# Mutating a nanobody against an HPt domain

Target, an HPt domain-containing protein from Aeromonadaceae: MLNWQQLQDQLPLLDNEQLSKMSQELGEPVLLRLLAVFLNDGQTQGQVLAQAYSAKDYVQMARSCHSLTAACGSYGAVRCQFLSEKLEQSAKQLDEALINQQFTAWQMALSETLALVKERLHQANS

Starting nanobody (VHH): QVQLVESGGGVVQTGDSLMLSCTVSGHTSNIFAAGWFRQTPRKQREFVAAIRVGNGNTIYGNSVKGRFTVSRDNAKNMVYLRMNSLKPEDTAVYFCAVEEYGVVPSDRERYYDYWGQGTQVTVSS

Computed backbone of the complex, before any changes:
Amino acid sequence: MLNWQQLQDQLPLLDNEQLSKMSQELGEPVLLRLLAVFLNDGQTQGQVLAQAYSAKDYVQMARSCHSLTAACGSYGAVRCQFLSEKLEQSAKQLDEALINQQFTAWQMALSETLALVKERLHQANS
Amino acid sequence: QVQLVESGGGVVQTGDSLMLSCTVSGHTSNIFAAGWFRQTPRKQREFVAAIRVGNGNTIYGNSVKGRFTVSRDNAKNMVYLRMNSLKPEDTAVYFCAVEEYGVVPSDRERYYDYWGQGTQVTVSS
């Protein structure tokens, strides 16, 4: 039996197959520009979500999670996408214990995902 | 793309204060946070303190909380570490580091993208 914690552990931070297809179809320079857009958008939306969490503003949390689900899906950030979906559901249900657990997992996954994207962009510039 | 240079290290006595400086140069527009780490020869690198550039929020390692203060001057692209009540255990090479594109300041060194070369602090008994 798999709960949400076990399911998120099975998801990669980035879907390398999706990114490879994007590179083949669009060219690596275009992919890198899109990943730079994701870095900025992911940081901005993530900071809004973190502020909403600190303020216990669950309505804003759900809105931010909704936007992050779409942004993460567009760039293959599948673990963050999954966690954003789950956190949106928990925020809408006002399940504070679940919100706390899922926010912690989400914050870790987003930070790790941004680190991987930064690493890829840095390697391309060297 | 970002260069960091630490200064202000030296030899001091137990109980003294010292201020370290870090000059941050290059492409600085995406810097989210700056932090300080330290290393002794026998230990893994230890988190000391970090500050979010945009709003000044800080976090501290447990061993320095209450004694050290991290601050920044964004106009000069400078980051500071004021170290009060120094102990022999604070003897280490101190490194400045910056994180681009972050959500909250982190005590994990792998999130820091650019690092200085380090400055030695030695605290005598």

The site is a helical surface of the target, with Gln43, Gly46 and Gln47 on one stretch and Gln107, Leu110, Glu112 and Lys118 on another. The binder meets it mainly through its CDR3 loop. Residues are numbered sequentially along each chain, not by an antibody scheme.

All structures and binding outcomes here come from computational prediction, with nothing measured in an assay. Each mutant is compared with the reference, the best design so far, which is initially the starting nanobody.

## Tyr101His + Val103Tyr + Tyr111Asp

How do these CDR3 mutations alter the interaction with the target?

The predicted interaction is greatly diminished, and the mutant has no reliable pose. In the reference, Tyr101 packs on target Leu39, Asn40, Gln43 and Lys118, Val103 covers target Gly46 and Leu110, and Tyr111 hydrogen-bonds to target Glu112. An aspartate could repel that glutamate and a tyrosine could crowd position 103, but the effects cannot be separated.

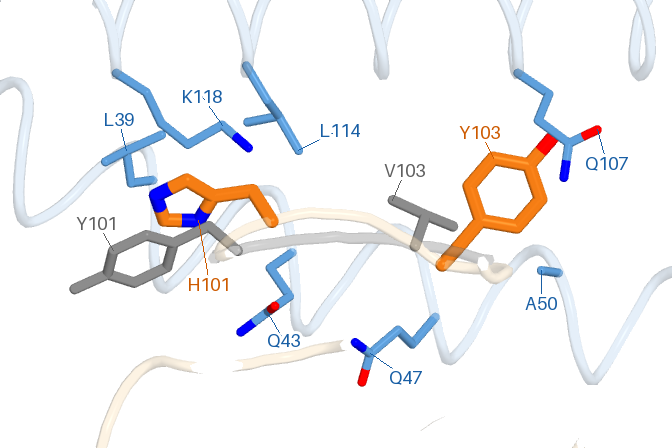
Val103Tyr and Tyr101His laid onto the reference pose near target Leu39, Gln43 and Gln47, with old side chains gray, new ones orange and target residues blue. These views use one predicted model apiece and draw its polar contacts as dashes; the text goes by what most predictions agree on, which may be fewer bonds.

## Phe32Trp + Val103Thr

In the model, does this pair tighten or loosen the complex?

It loosens the modelled complex severely, leaving the binder's position uncertain. Phe32, in CDR1, normally rests on target Gln47, where tryptophan may be too bulky. Threonine keeps valine's shape but brings a hydroxyl to a nonpolar contact. Either could be responsible.

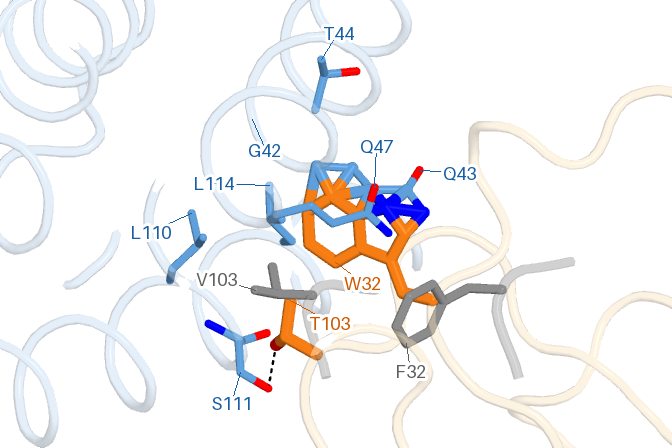
Val103Thr and Phe32Trp with target Gln43, Gln47 and Leu110.

## Arg52Ser

If you tried this CDR2 mutation, what would you anticipate for binding?

The prediction is an improvement. Arg52 hydrogen-bonds to target Gln47, whereas serine makes no lasting contact, so the lost bond does not explain the gain. Perhaps removing a long, charged side chain lets CDR3 settle better. Ser52 is carried into the new reference.

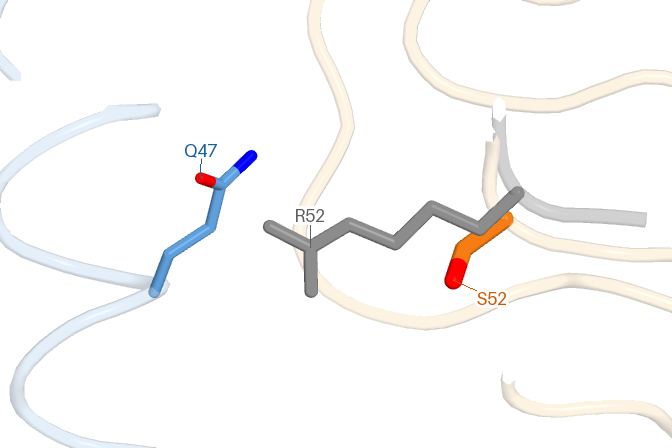
Arg52Ser beside target Gln47.

## Val104Phe + Pro105Ile + Tyr111Ser

What do these CDR3 substitutions do to the interaction?

They diminish it in the prediction. Phe104 extends valine's contact with target Gln107 to target Ala50, Phe103 and Trp106, while neither residue at binder position 105 holds a contact. Ser111 gives up tyrosine's packing and its bond to target Glu112, making a backbone hydrogen bond to target Lys118 instead.

Elsewhere, binder Val103 gains target Gln43, but Phe32 leaves target Gln47, and Tyr101 loses its backbone bond to target Gln43 and its packing on Lys118. The added contacts apparently fail to cover these losses.

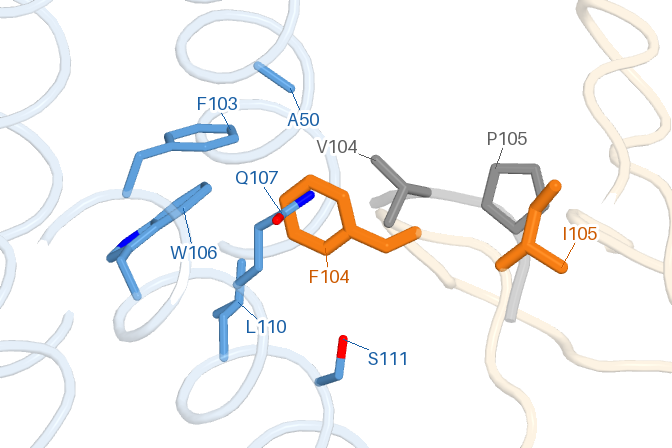
Val104Phe and Pro105Ile with target Ala50, Phe103, Trp106 and Gln107.

## Val104Gly

Does glycine at this CDR3 position make the computed complex tighter or looser?

The computed complex is far looser, with no dependable placement of the binder. Glycine removes the side chain that packs on target Gln107 and gives the backbone more freedom, which may leave the loop poorly organized in this reference.

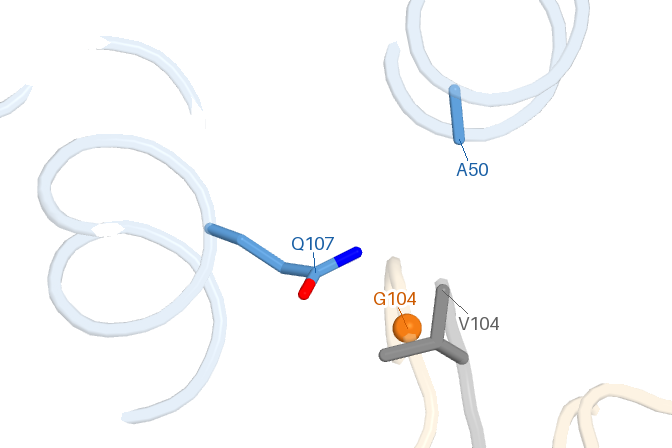
Val104Gly near target Ala50 and Gln107.

## Tyr101Arg

What would you expect from arginine at position 101?

A steep decline is predicted, and the model cannot settle on a pose. Tyrosine's ring lies against target Leu39, Asn40, Gln43 and Lys118. Arginine replaces it with a flexible chain and brings positive charge near the lysine, so both shape and charge probably fit poorly.

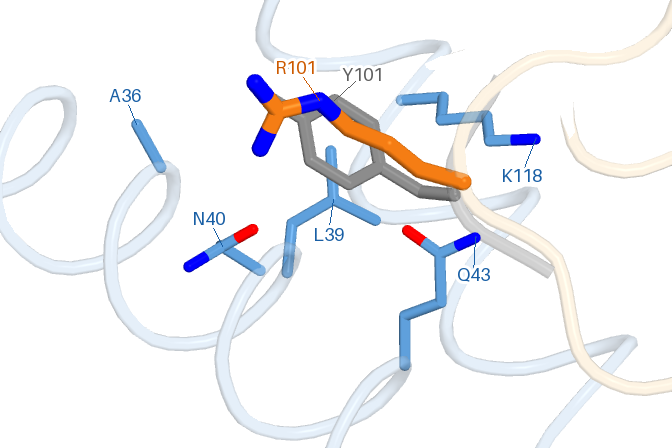
Tyr101Arg among target Leu39, Asn40, Gln43 and Lys118.

## Gly102Pro

How does proline at this CDR3 position affect the interaction?

The modelled interaction is sharply diminished, and no convincing complex forms. Gly102 hydrogen-bonds through its backbone to target Gln43 and Gln47. Proline adds bulk, restricts backbone angles and lacks an amide hydrogen, any of which could spoil that close approach.

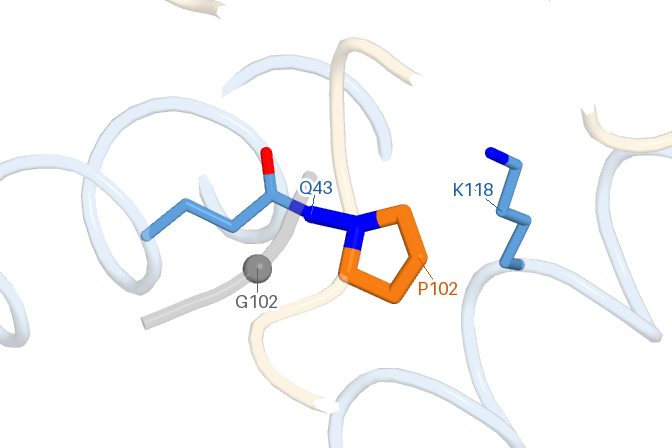
Gly102Pro with target Gln43 and Lys118.

## Phe32His + Val103Lys

Does the model show a tighter or a looser complex with this pair?

It shows a much looser one, of uncertain geometry. Histidine offers target Gln47 a smaller, more polar ring than Phe32 does. Lysine puts a charge where Val103 packs on target Gly46, Trp106 and Leu110. Burying that charge is a plausible cost, though neither mutation is tested alone.

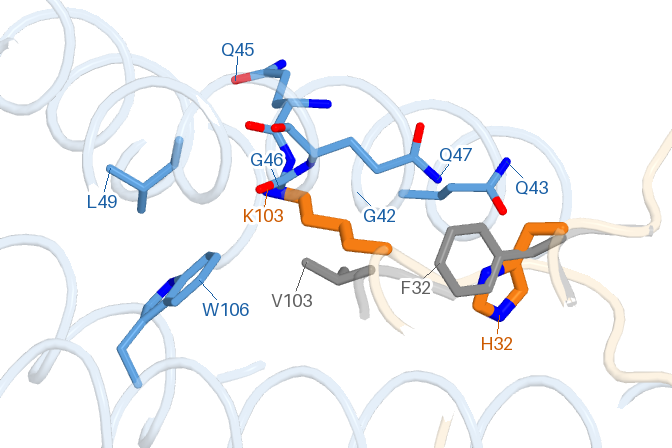
Val103Lys and Phe32His laid onto the reference pose near target Gly46, Gln47 and Trp106.

## Gly102Ala + Arg110Asn

If you made these CDR3 mutations, how would binding fare?

Predicted binding falls steeply, and the binder finds no clear position. Alanine adds a methyl group where the backbone approaches the target's glutamines. Asparagine, short and neutral, cannot reproduce the salt bridges from Arg110 to target Glu112 and Glu119. Both are credible causes.

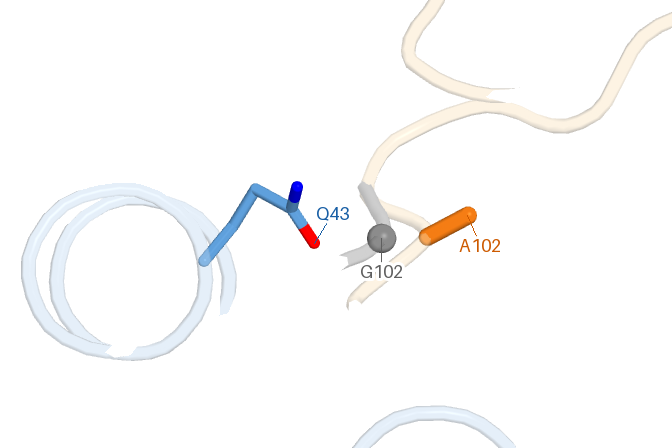
Gly102Ala beside target Gln43.

## Phe32Tyr + Glu100Trp + Tyr101Val

How does this combination change the interaction?

The predicted interaction is much diminished, with no trustworthy pose. Tyr32 adds a hydroxyl to the ring that meets target Gln47. Trp100 adds bulk and removes negative charge where the CDR3 backbone bonds to target Lys118. Val101 is probably too short to span tyrosine's contacts, but the blame cannot be assigned.

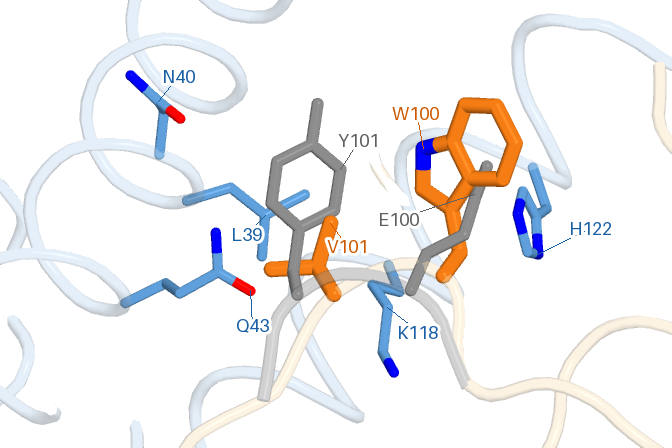
Tyr101Val and Glu100Trp laid onto the reference pose near target Leu39, Gln43, Lys118 and His122.

## Ser52Asn + Asn55Asp + Val104Gly

In the model, do these mutations tighten or loosen the complex?

They tighten the modelled complex. CDR2 positions 52 and 55 make no lasting target contact before or after, and Gly104 only grazes target Gln107 and Ser111. Its neighbours engage more: Val103 gains a backbone hydrogen bond to target Gln107 and packing on target Ser111, and Pro105 now rests on that glutamine. Binder Tyr111 loses target Ala115.

Since Val104Gly alone fares badly, its effect depends on the CDR2 mutations, which may support a different fit of the flexible loop. All three enter the reference.

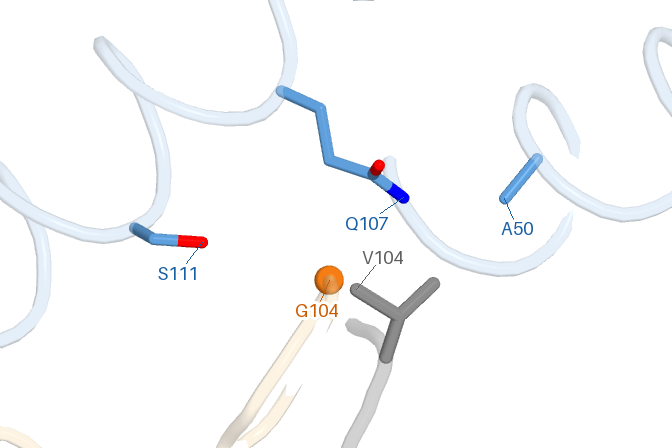
Val104Gly with target Ala50, Gln107 and Ser111.

## Tyr101Met + Pro105Val

What outcome would you anticipate from this CDR3 pair?

A large decline is predicted, with the pose unresolved. Methionine is hydrophobic but lacks the flat ring that Tyr101 sets against target Leu39, Asn40 and Gln43. Valine replaces a proline that now packs on target Gln107 and may stiffen the loop after Gly104. Either loss could matter.

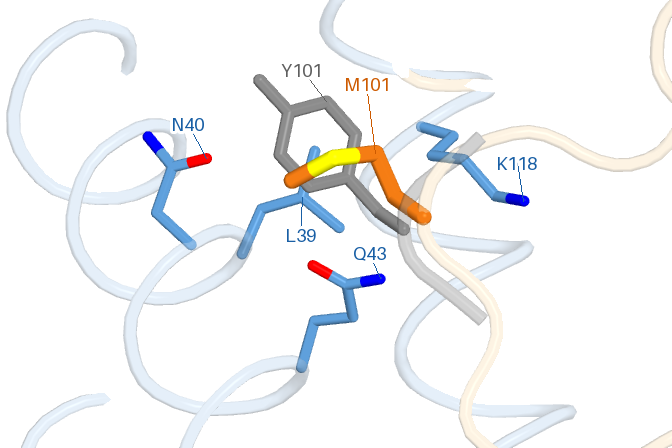
Tyr101Met among target Leu39, Asn40, Gln43 and Lys118.

## Ala34Met + Val103Ile

How do these substitutions alter the interaction?

The computed interaction is enhanced. Isoleucine keeps valine's packing on target Gln43, Gly46 and Leu110 and adds Trp106 and Gln107, while giving up target Ser111 and the backbone bond to Gln107. A slightly larger, branched hydrocarbon plausibly fills the space over the target's glycine better. Position 34, in CDR1, holds no target contact with either residue, but an indirect contribution remains possible. Both mutations join the reference.

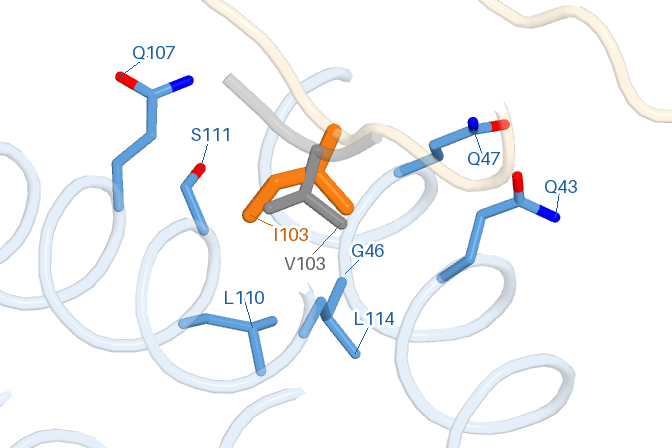
Val103Ile among target Gln43, Gly46, Gln107 and Leu110.

## Ile103Val + Gly104Val + Tyr111Ser

Does this trio tighten or loosen the modelled complex?

It loosens the modelled complex greatly. Val103 gains target Gln47 but no longer reaches Trp106 or Gln107. Val104 packs on target Gln107 in place of the backbone hydrogen bond that Gly104 now makes. Binder Ser111 hydrogen-bonds to target Ser111 and keeps the backbone bond to Lys118, but loses tyrosine's packing and its bond to target Glu112.

Binder Phe32, Pro105 and Arg110 also lose packing, which suggests a broadly disturbed fit that cannot be traced to one mutation.

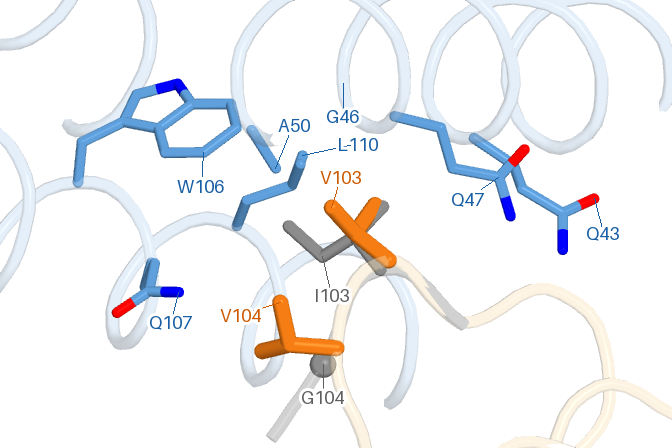
Ile103Val and Gly104Val with target Gly46, Trp106, Gln107 and Leu110.

## Asn52Ser

If you put serine back at position 52, what would you expect?

The prediction is a large decline, so Asn52 stays. Neither residue holds a contact with the target, yet CDR3 feels the change. Gly104 and Pro105 lose their contacts with target Gln107, and Arg110 loses packing on target Glu112, although Tyr111 regains target Ala115.

Asparagine may support the loop's conformation from within the binder. That would also fit the poor result of Val104Gly alone, where position 52 is likewise serine.

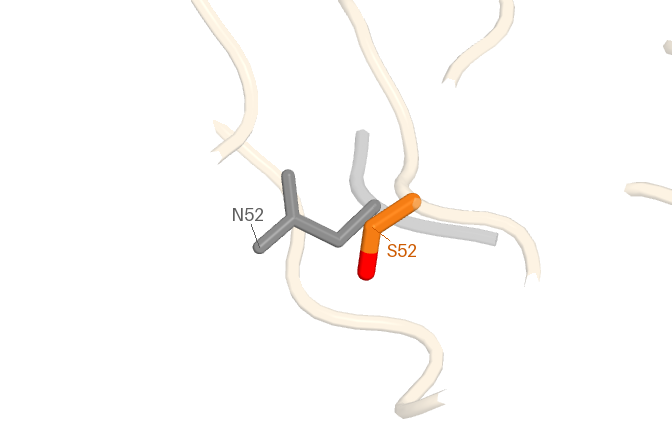
Asn52Ser, with no target residue close enough to be drawn.

## The resulting design

The best design overall carries Ala34Met + Arg52Asn + Asn55Asp + Val103Ile + Val104Gly. It is predicted to bind far better than the starting nanobody, and its interface is modelled with confidence.

Final sequence: QVQLVESGGGVVQTGDSLMLSCTVSGHTSNIFAMGWFRQTPRKQREFVAAINVGDGNTIYGNSVKGRFTVSRDNAKNMVYLRMNSLKPEDTAVYFCAVEEYGIGPSDRERYYDYWGQGTQVTVSS

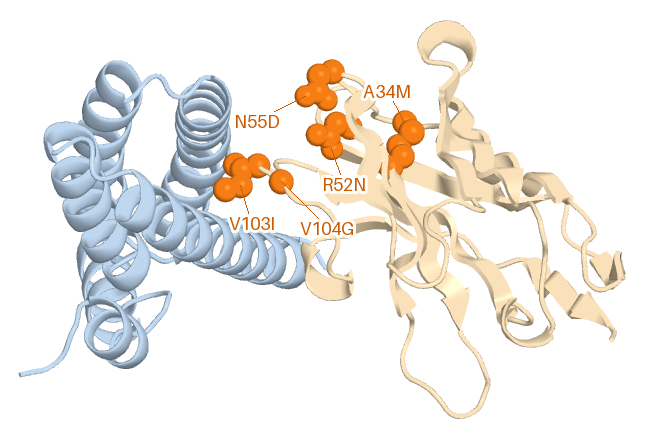
The whole final complex, with the target pale blue, the binder pale orange and side chains that differ from the start as orange spheres.

## What this target wants from a binder

The predictions favor a CDR3 that lies close against the helices. Tyr101 supplies a ring for target Leu39, Asn40 and Gln43, Gly102 offers its backbone to target Gln43 and Gln47, and Ile103 provides a branched, nonpolar side chain for target Gly46, Trp106 and Leu110. Gly104 and Pro105 engage target Gln107, with the glycine favored only alongside Asn52. The separate contributions of Met34 and Asp55 are unknown.

Around this core, the favored design matches the target's charges. Binder Arg110 pairs with target Glu112 and Glu119, and Tyr111 hydrogen-bonds to Glu112. Binder Asp113 and the backbone of Glu100 hold target Lys118, while Phe32 covers target Gln47.

The clearest things to avoid, in the model, are arginine at binder position 101, proline at 102, and serine at 52 combined with Gly104. Polar or aromatic residues at 103 and replacements of Phe32, Arg110 or Tyr111 also appear only in poorer mutants, though always together with other mutations.